# Design review: a helical minibinder against the YcgL domain protein GP5015_1015

The binder covered a broad surface of GP5015_1015, a YcgL domain-containing protein from unclassified Gammaproteobacteria. That surface comprised a helix bearing both hydrophobic and charged residues, adjoining strands, a more polar helix and a long loop near the C-terminus. All structures and binding effects described here, however reasonable they seem, were computed rather than measured.

Target sequence: MQCFVYKSSKKQDMYIYLVEKDQFDCIPEVLREKFGTPIFALEFEFTEGRTLAKEDPATVRQNLETQGFHLQMPDDLDVAGPIDSKYH

Starting binder, 87 residues: MVEKMMRFFRMLMRTVFRTLKSLIRRGLGKGDPGLRMVKFLFKVMQFLYREIAEDLKGKGDKKKERDLRKMKKQLKEVKKKIKILEQ

In silico complex, binder last:
Amino acid sequence: MQCFVYKSSKKQDMYIYLVEKDQFDCIPEVLREKFGTPIFALEFEFTEGRTLAKEDPATVRQNLETQGFHLQMPDDLDVAGPIDSKYH
Amino acid sequence: MVEKMMRFFRMLMRTVFRTLKSLIRRGLGKGDPGLRMVKFLFKVMQFLYREIAEDLKGKGDKKKERDLRKMKKQLKEVKKKIKILEQ
């Protein structure tokens, strides 16, 4: 499948993956607001054997197929407990 | 905006708990599309939690602060269930 990747203008290391170029309507409004203006970064063919540097390909593929988008977030958001112990 | 984020968080949490309950009942775990969805939604909810907490910082809104504490507790419960299902 073709995949279109956009960088967030507001959040570092945050990206949106789409199956249809510039079609952001499938993304919930709240997430679009926090993402800011998307900056087109690259287009690639997401083949079945393709790997990704920081994301699980199966998860990204599933989200693209079921919702039309995938949201890549920074790794430091990964734990509920550390939110209070590390930064609060 | 905080109210919209909280409403979205609650919607996601309902979906996550329903899906977790189904996965547990059916004995499904690692590799299952439902668990994969739950893990993704968990990350989205963590993101929303941090954004809500930041927007509430210093505002003195005791009701929303109480709701945020409940959300944190729910996130901890979800994390435990995910870990169990992945073993």

The binder's first helix lay against target Pro28, Val30 and Leu31. Its second helix ran from target Gln62, across Leu71 and Met73, to Lys11 and Lys34. Each step mutated the reference, meaning the best design so far, and was compared with it. Mutations were carried forward only where stated.

## The central helix and its neighbour

Step 1 made V44A in the binder's second helix, where valine had touched target Leu31. The variant was predicted to bind much more weakly. It could not be placed reliably on the target, perhaps because alanine left a hydrophobic space underfilled.

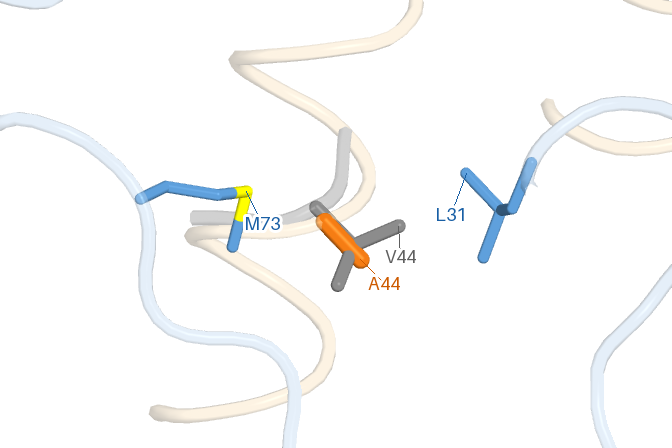
V44A near target Leu31 and Met73, with the old side chain gray, the new one orange and target residues blue. Dashes in these pictures mark polar contacts in a single prediction; the discussion ignores those that don't recur across predictions.

Step 2, R36G, removed an arginine that lay along target Ala58, Thr59 and Gln62 and hydrogen-bonded to Gln62. Predicted binding was far weaker. Glycine only grazed target Gln62 and Asn63, and binder Gln46 lost its hold on the long loop. The missing side chain and glycine's poor helix propensity probably both contributed.

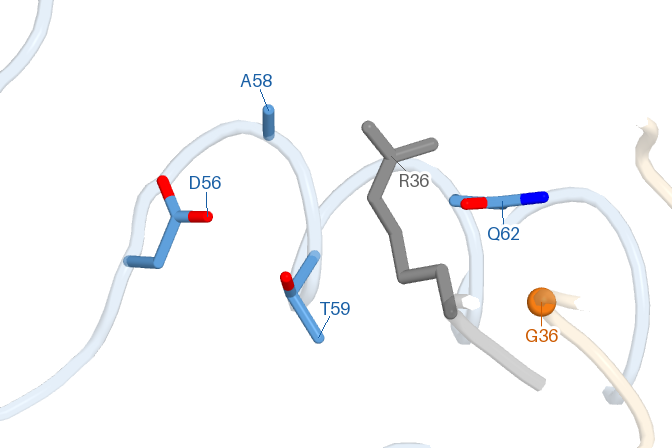
R36G beside target Asp56, Ala58, Thr59 and Gln62.

In step 3, F40Y added a hydroxyl to a ring resting on target Asn63, His70 and Leu71. This design was predicted to bind more tightly and became the reference. Tyrosine kept those contacts, reached target Thr59 and hydrogen-bonded to the Leu71 backbone, while the binder's third helix met target Val79 and Ala80. The hydroxyl probably anchored the ring to the strand without sacrificing packing.

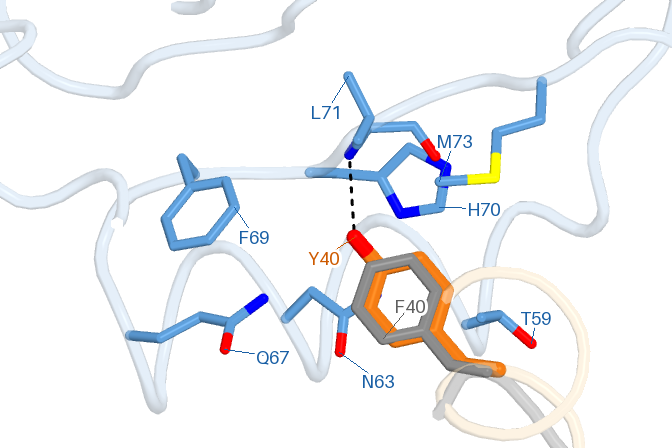
F40Y among target Thr59, Asn63, His70 and Leu71.

Step 4, F8W, enlarged the first-helix residue covering target Pro28, Val30 and Leu31. The result was predicted to bind much more weakly. Tryptophan touched the same residues, but binder Tyr40, Val44 and Phe47 lost packing against target Leu71, Leu31 and Lys11, respectively. The bulkier ring may have disturbed the seating of the central helix.

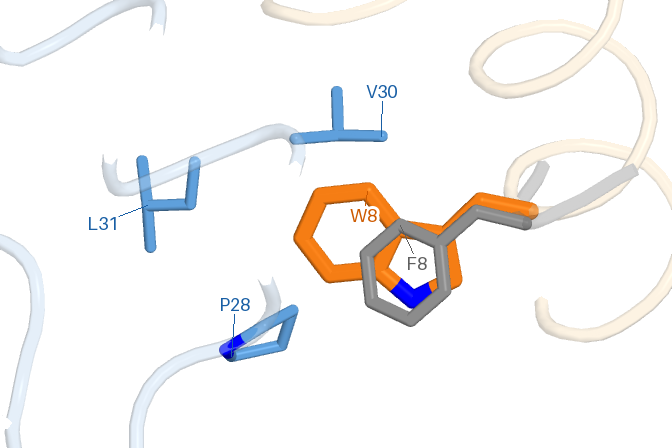
F8W against target Pro28, Val30 and Leu31.

Step 5 combined F8L+K83E, replacing the same phenylalanine and a third-helix lysine with no lasting target contact. The pair was predicted to bind more tightly, and both mutations joined F40Y in the reference. Leucine still covered target Pro28, Val30 and Leu31, and glutamate hydrogen-bonded to the backbone of target Asp84. Binder Lys39 and Phe42 also reached target Ile83, and binder Gln46 bonded to the backbone of target Gly81. The smaller leucine may have let the helices settle better, although this step could not separate the mutations.

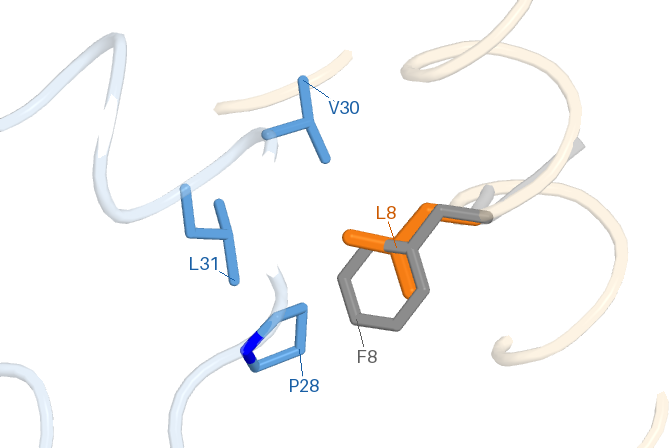
F8L against target Pro28, Val30 and Leu31.

## The target's strands and the Leu31 patch

Step 6, R36Y+Y40T, changed both the arginine beside target Gln62 and the tyrosine bonded to target Leu71. The variant was predicted to bind far more weakly, and no dependable binding arrangement emerged. Threonine was probably too short to reach the strand, and tyrosine may have been a poor substitute for flexible arginine, but neither was tested alone.

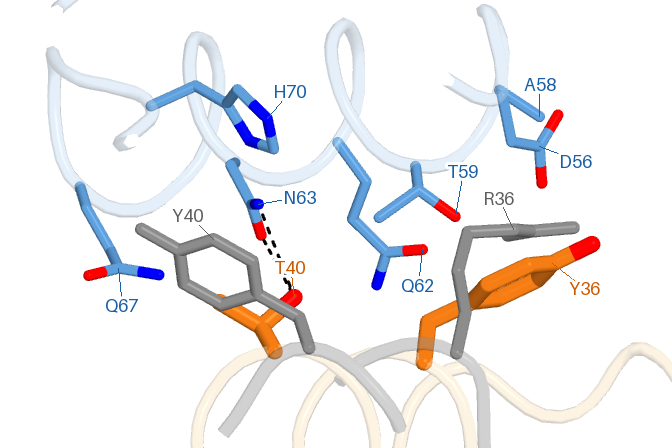
R36Y+Y40T near target Ala58, Thr59, Gln62, Asn63 and His70.

Step 7, Y40F+F47A, removed the hydroxyl bonded to target Leu71 and a ring touching target Lys11, Met14, Leu31, Lys34, Met73 and Leu77. Much weaker binding was predicted, with the binder's position left uncertain. Since the starting design had docked with Phe40, losing the widely connected Phe47 seemed the likelier main cause.

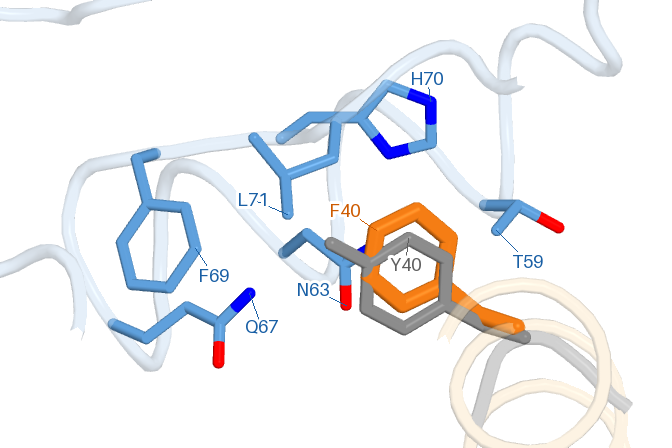
Y40F, overlaid on the reference pose, near target Thr59, Asn63, His70 and Leu71.

In step 8, L8F restored phenylalanine where leucine had covered target Pro28, Val30 and Leu31. It was predicted to bind more weakly. The ring kept those partners, but binder Leu48 left target Leu31, and the hydrogen bonds to target Gly81 and Asp84 disappeared. Because binder Glu83 was still present, this comparison supported a benefit from Leu8 itself, plausibly through better fit.

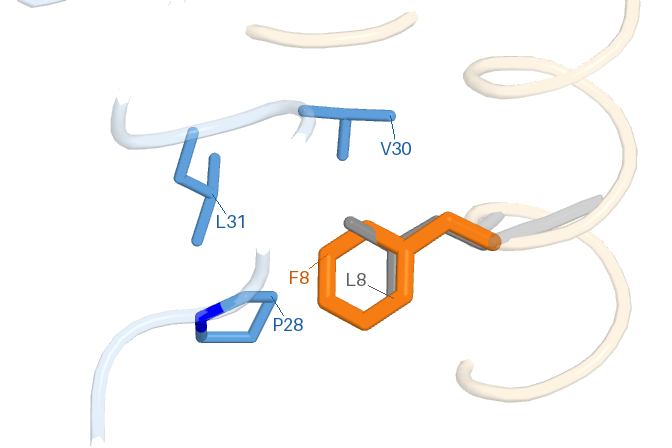
L8F beside target Pro28, Val30 and Leu31.

Step 9, V44F, replaced a valine that by then rested on target Met73. This design was predicted to bind much more weakly. Phenylalanine reached target Leu31, Leu71 and Met73, but binder Leu8 and Tyr40 lost their packing on Leu31 and Leu71, respectively. Together with V44A, this suggested a space that alanine underfilled and phenylalanine crowded.

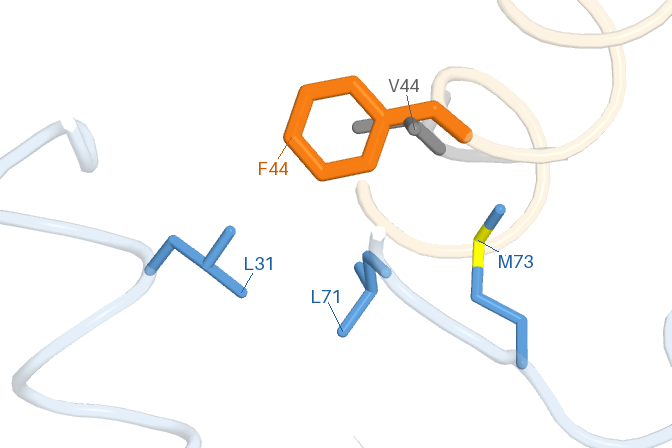
V44F among target Leu31, Leu71 and Met73.

Step 10, L8F+Y40F, returned the binder residues facing target Leu31 and Leu71 to their starting identities. Predicted binding was weaker. Binder Phe8 missed target Val30, and binder Phe40 lacked both the contact with target Thr59 and the backbone hydrogen bond. The binder nevertheless docked without the hydroxyl, which again pointed to F47A as the larger problem in step 7.

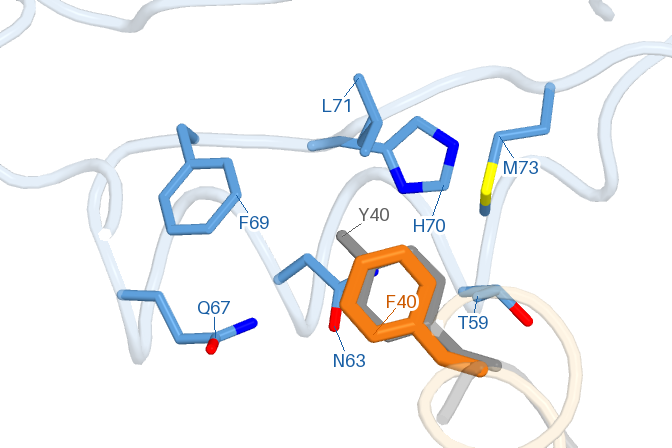
Y40F near target Thr59, Asn63, His70 and Leu71.

Step 11, L48V, shortened a second-helix side chain touching target Leu31. The variant was predicted to bind more weakly. Valine scarcely reached that residue, and the salt bridge from binder Lys4 to target Glu29 was lost. Leucine's extra length and greater helix propensity probably suited this position better.

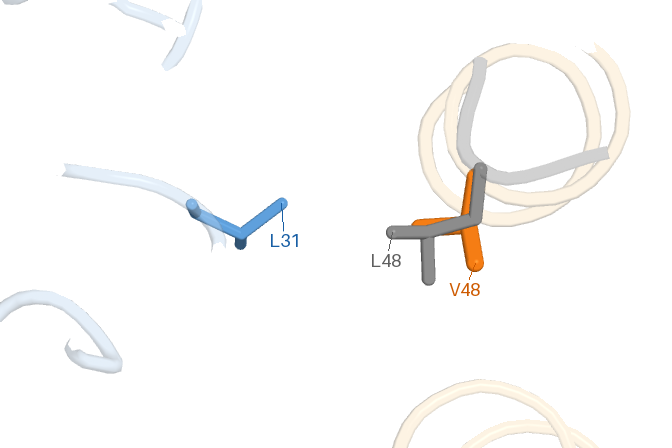
L48V beside target Leu31.

## The target's flanking helices and long loop

Step 12, M1I, changed the binder's N-terminal residue, which lay on target Val30 and Glu33. It was predicted to bind far more weakly. Isoleucine kept both partners, while binder Gln46 lost its packing and hydrogen bond with target Val79. Flexible methionine may have fitted better than a branched side chain, but the contacts did not explain so large an effect.

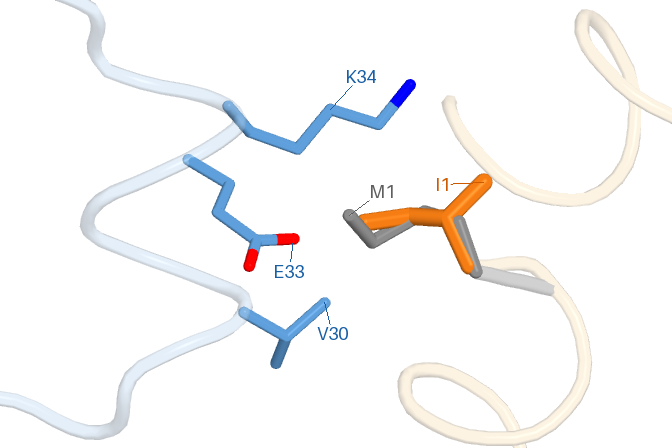
M1I near target Val30, Glu33 and Lys34.

In step 13, M37T replaced a second-helix methionine that only brushed target Gln62. The variant was predicted to bind about as tightly as the reference and was not kept. Threonine hydrogen-bonded to Gln62, but binder Arg36 lost packing there and binder Tyr40 left target Thr59. The gain and losses may have cancelled.

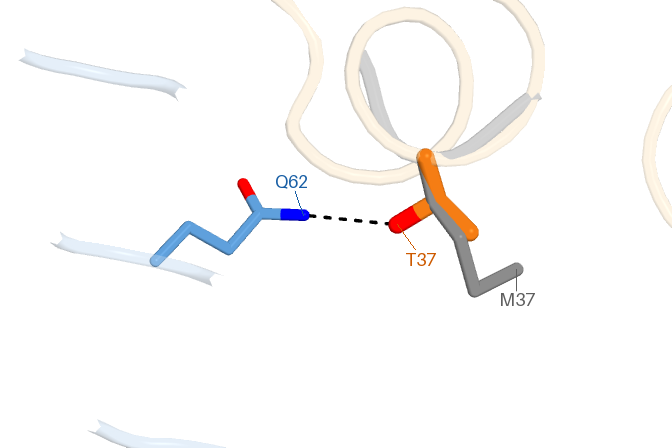
M37T beside target Gln62.

Step 14, M1I+K79P, altered the methionine on target Val30 and Glu33 and a third-helix lysine bonded to the backbone of target Ala80 and Pro82. The pair was predicted to bind more weakly. Isoleucine retained its neighbours, proline touched target Ile83 in place of the lysine's bonds, and binder Glu83 released target Asp84. Proline may have distorted the helix, though why the pair suffered less than M1I alone was unclear.

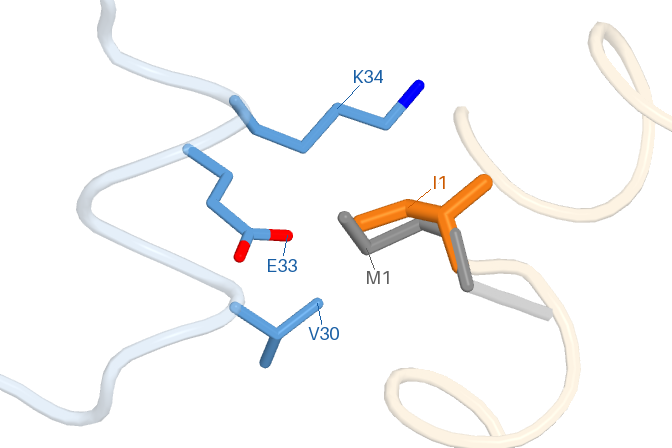
M1I with target Val30, Glu33 and Lys34.

Step 15, Y40Q+K72S, replaced the tyrosine on target Thr59, Asn63, His70 and Leu71, along with a third-helix lysine touching target Val79. Binding was predicted to be much weaker. Glutamine preserved the hydrogen bond to Leu71 but none of the ring's packing, serine found no lasting partner, and the binder shifted. The hydrogen bond seemed insufficient without the ring, although K72S may have shared the blame.

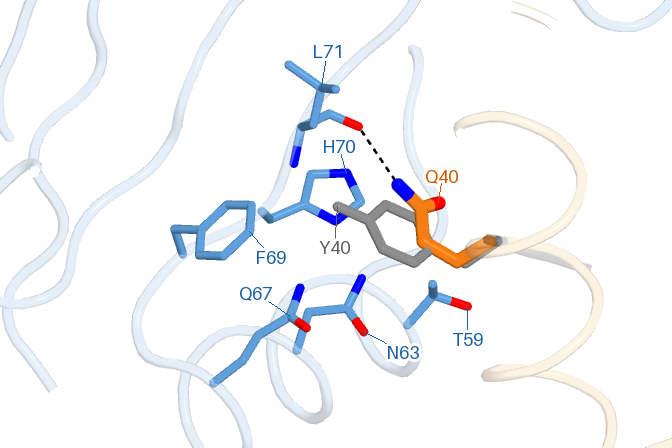
Y40Q near target Thr59, Asn63, His70 and Leu71.

Step 16, K4F, exchanged the first-helix lysine that formed a salt bridge with target Glu29. This variant was predicted to bind more weakly. Phenylalanine leaned on target Val30 instead, and that hydrophobic contact apparently did not repay the lost charge pairing.

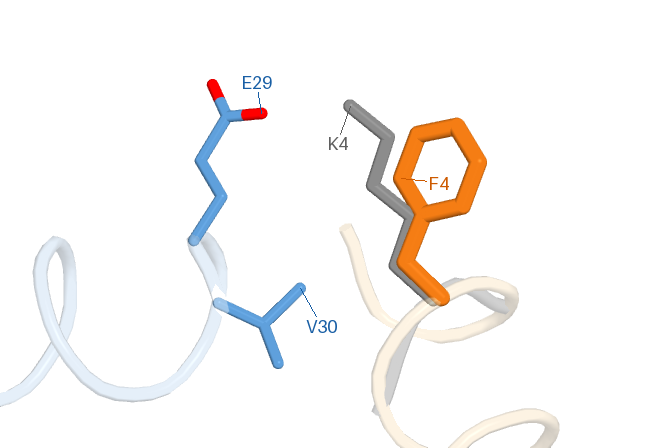
K4F beside target Glu29 and Val30.

Step 17, I24R+E83D, changed a first-helix isoleucine with no persistent target contact and shortened the glutamate bonded to target Asp84. Predicted binding was essentially unchanged, so the reference stood. Neither new residue held on to the target. Binder Gln46 lost its bonds to target Val79 and Gly81, while binder Lys79 gained packing on target Ile83. These loop hydrogen bonds therefore seemed replaceable, a reason not to blame earlier declines on their loss alone.

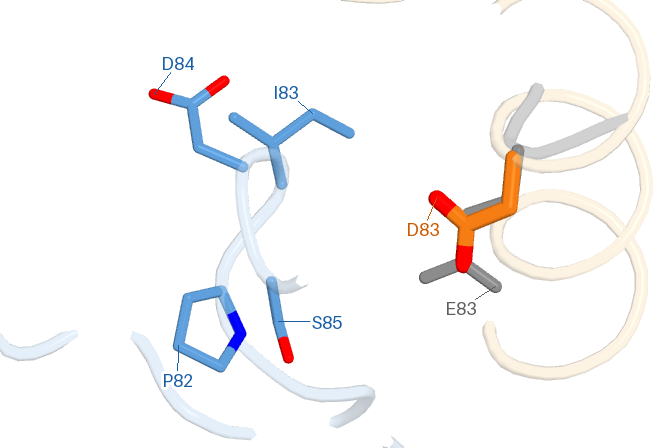
E83D near target Pro82, Ile83, Asp84 and Ser85.

## The whole interface

The best design was the reference from step 5, carrying F8L+F40Y+K83E. It was predicted to bind much more tightly than the starting binder, with a confidently modelled interface.

Final sequence: MVEKMMRLFRMLMRTVFRTLKSLIRRGLGKGDPGLRMVKYLFKVMQFLYREIAEDLKGKGDKKKERDLRKMKKQLKEVKKKIEILEQ

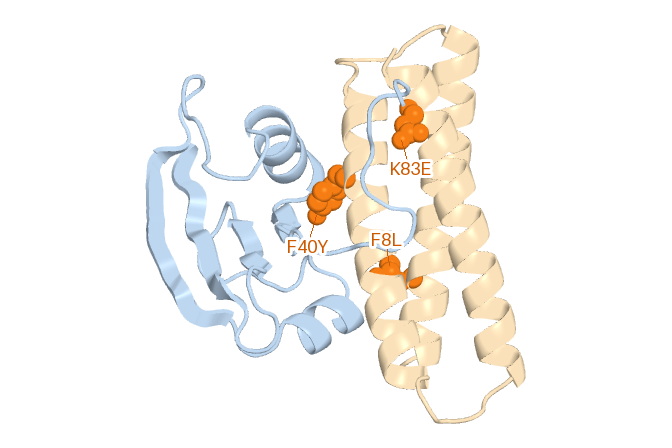
The final complex, with the target pale blue, the binder pale orange and the side chains changed by F8L+F40Y+K83E as orange spheres.

The predictions favored an interface carried by the binder's second helix. That meant tyrosine at position 40 for both ring packing and a bond to the target's Leu71 backbone, arginine at 36 along the polar helix, compact valine at 44, leucine at 48 and probably a large hydrophobic ring at 47. Binder Arg50, Glu51 and Asp55 added salt bridges whose value went untested.

Near the binder's N-terminus, the predictions preferred methionine at 1, lysine at 4 opposite target Glu29, and leucine over either aromatic tried at 8. The third helix followed the target's long loop, but a need for binder Glu83 was not established. The changes they disfavored were added bulk at binder positions 8 and 44, shorter side chains at 36, 44 and 48, isoleucine at 1, and trading the salt bridge at 4 for hydrophobic contact.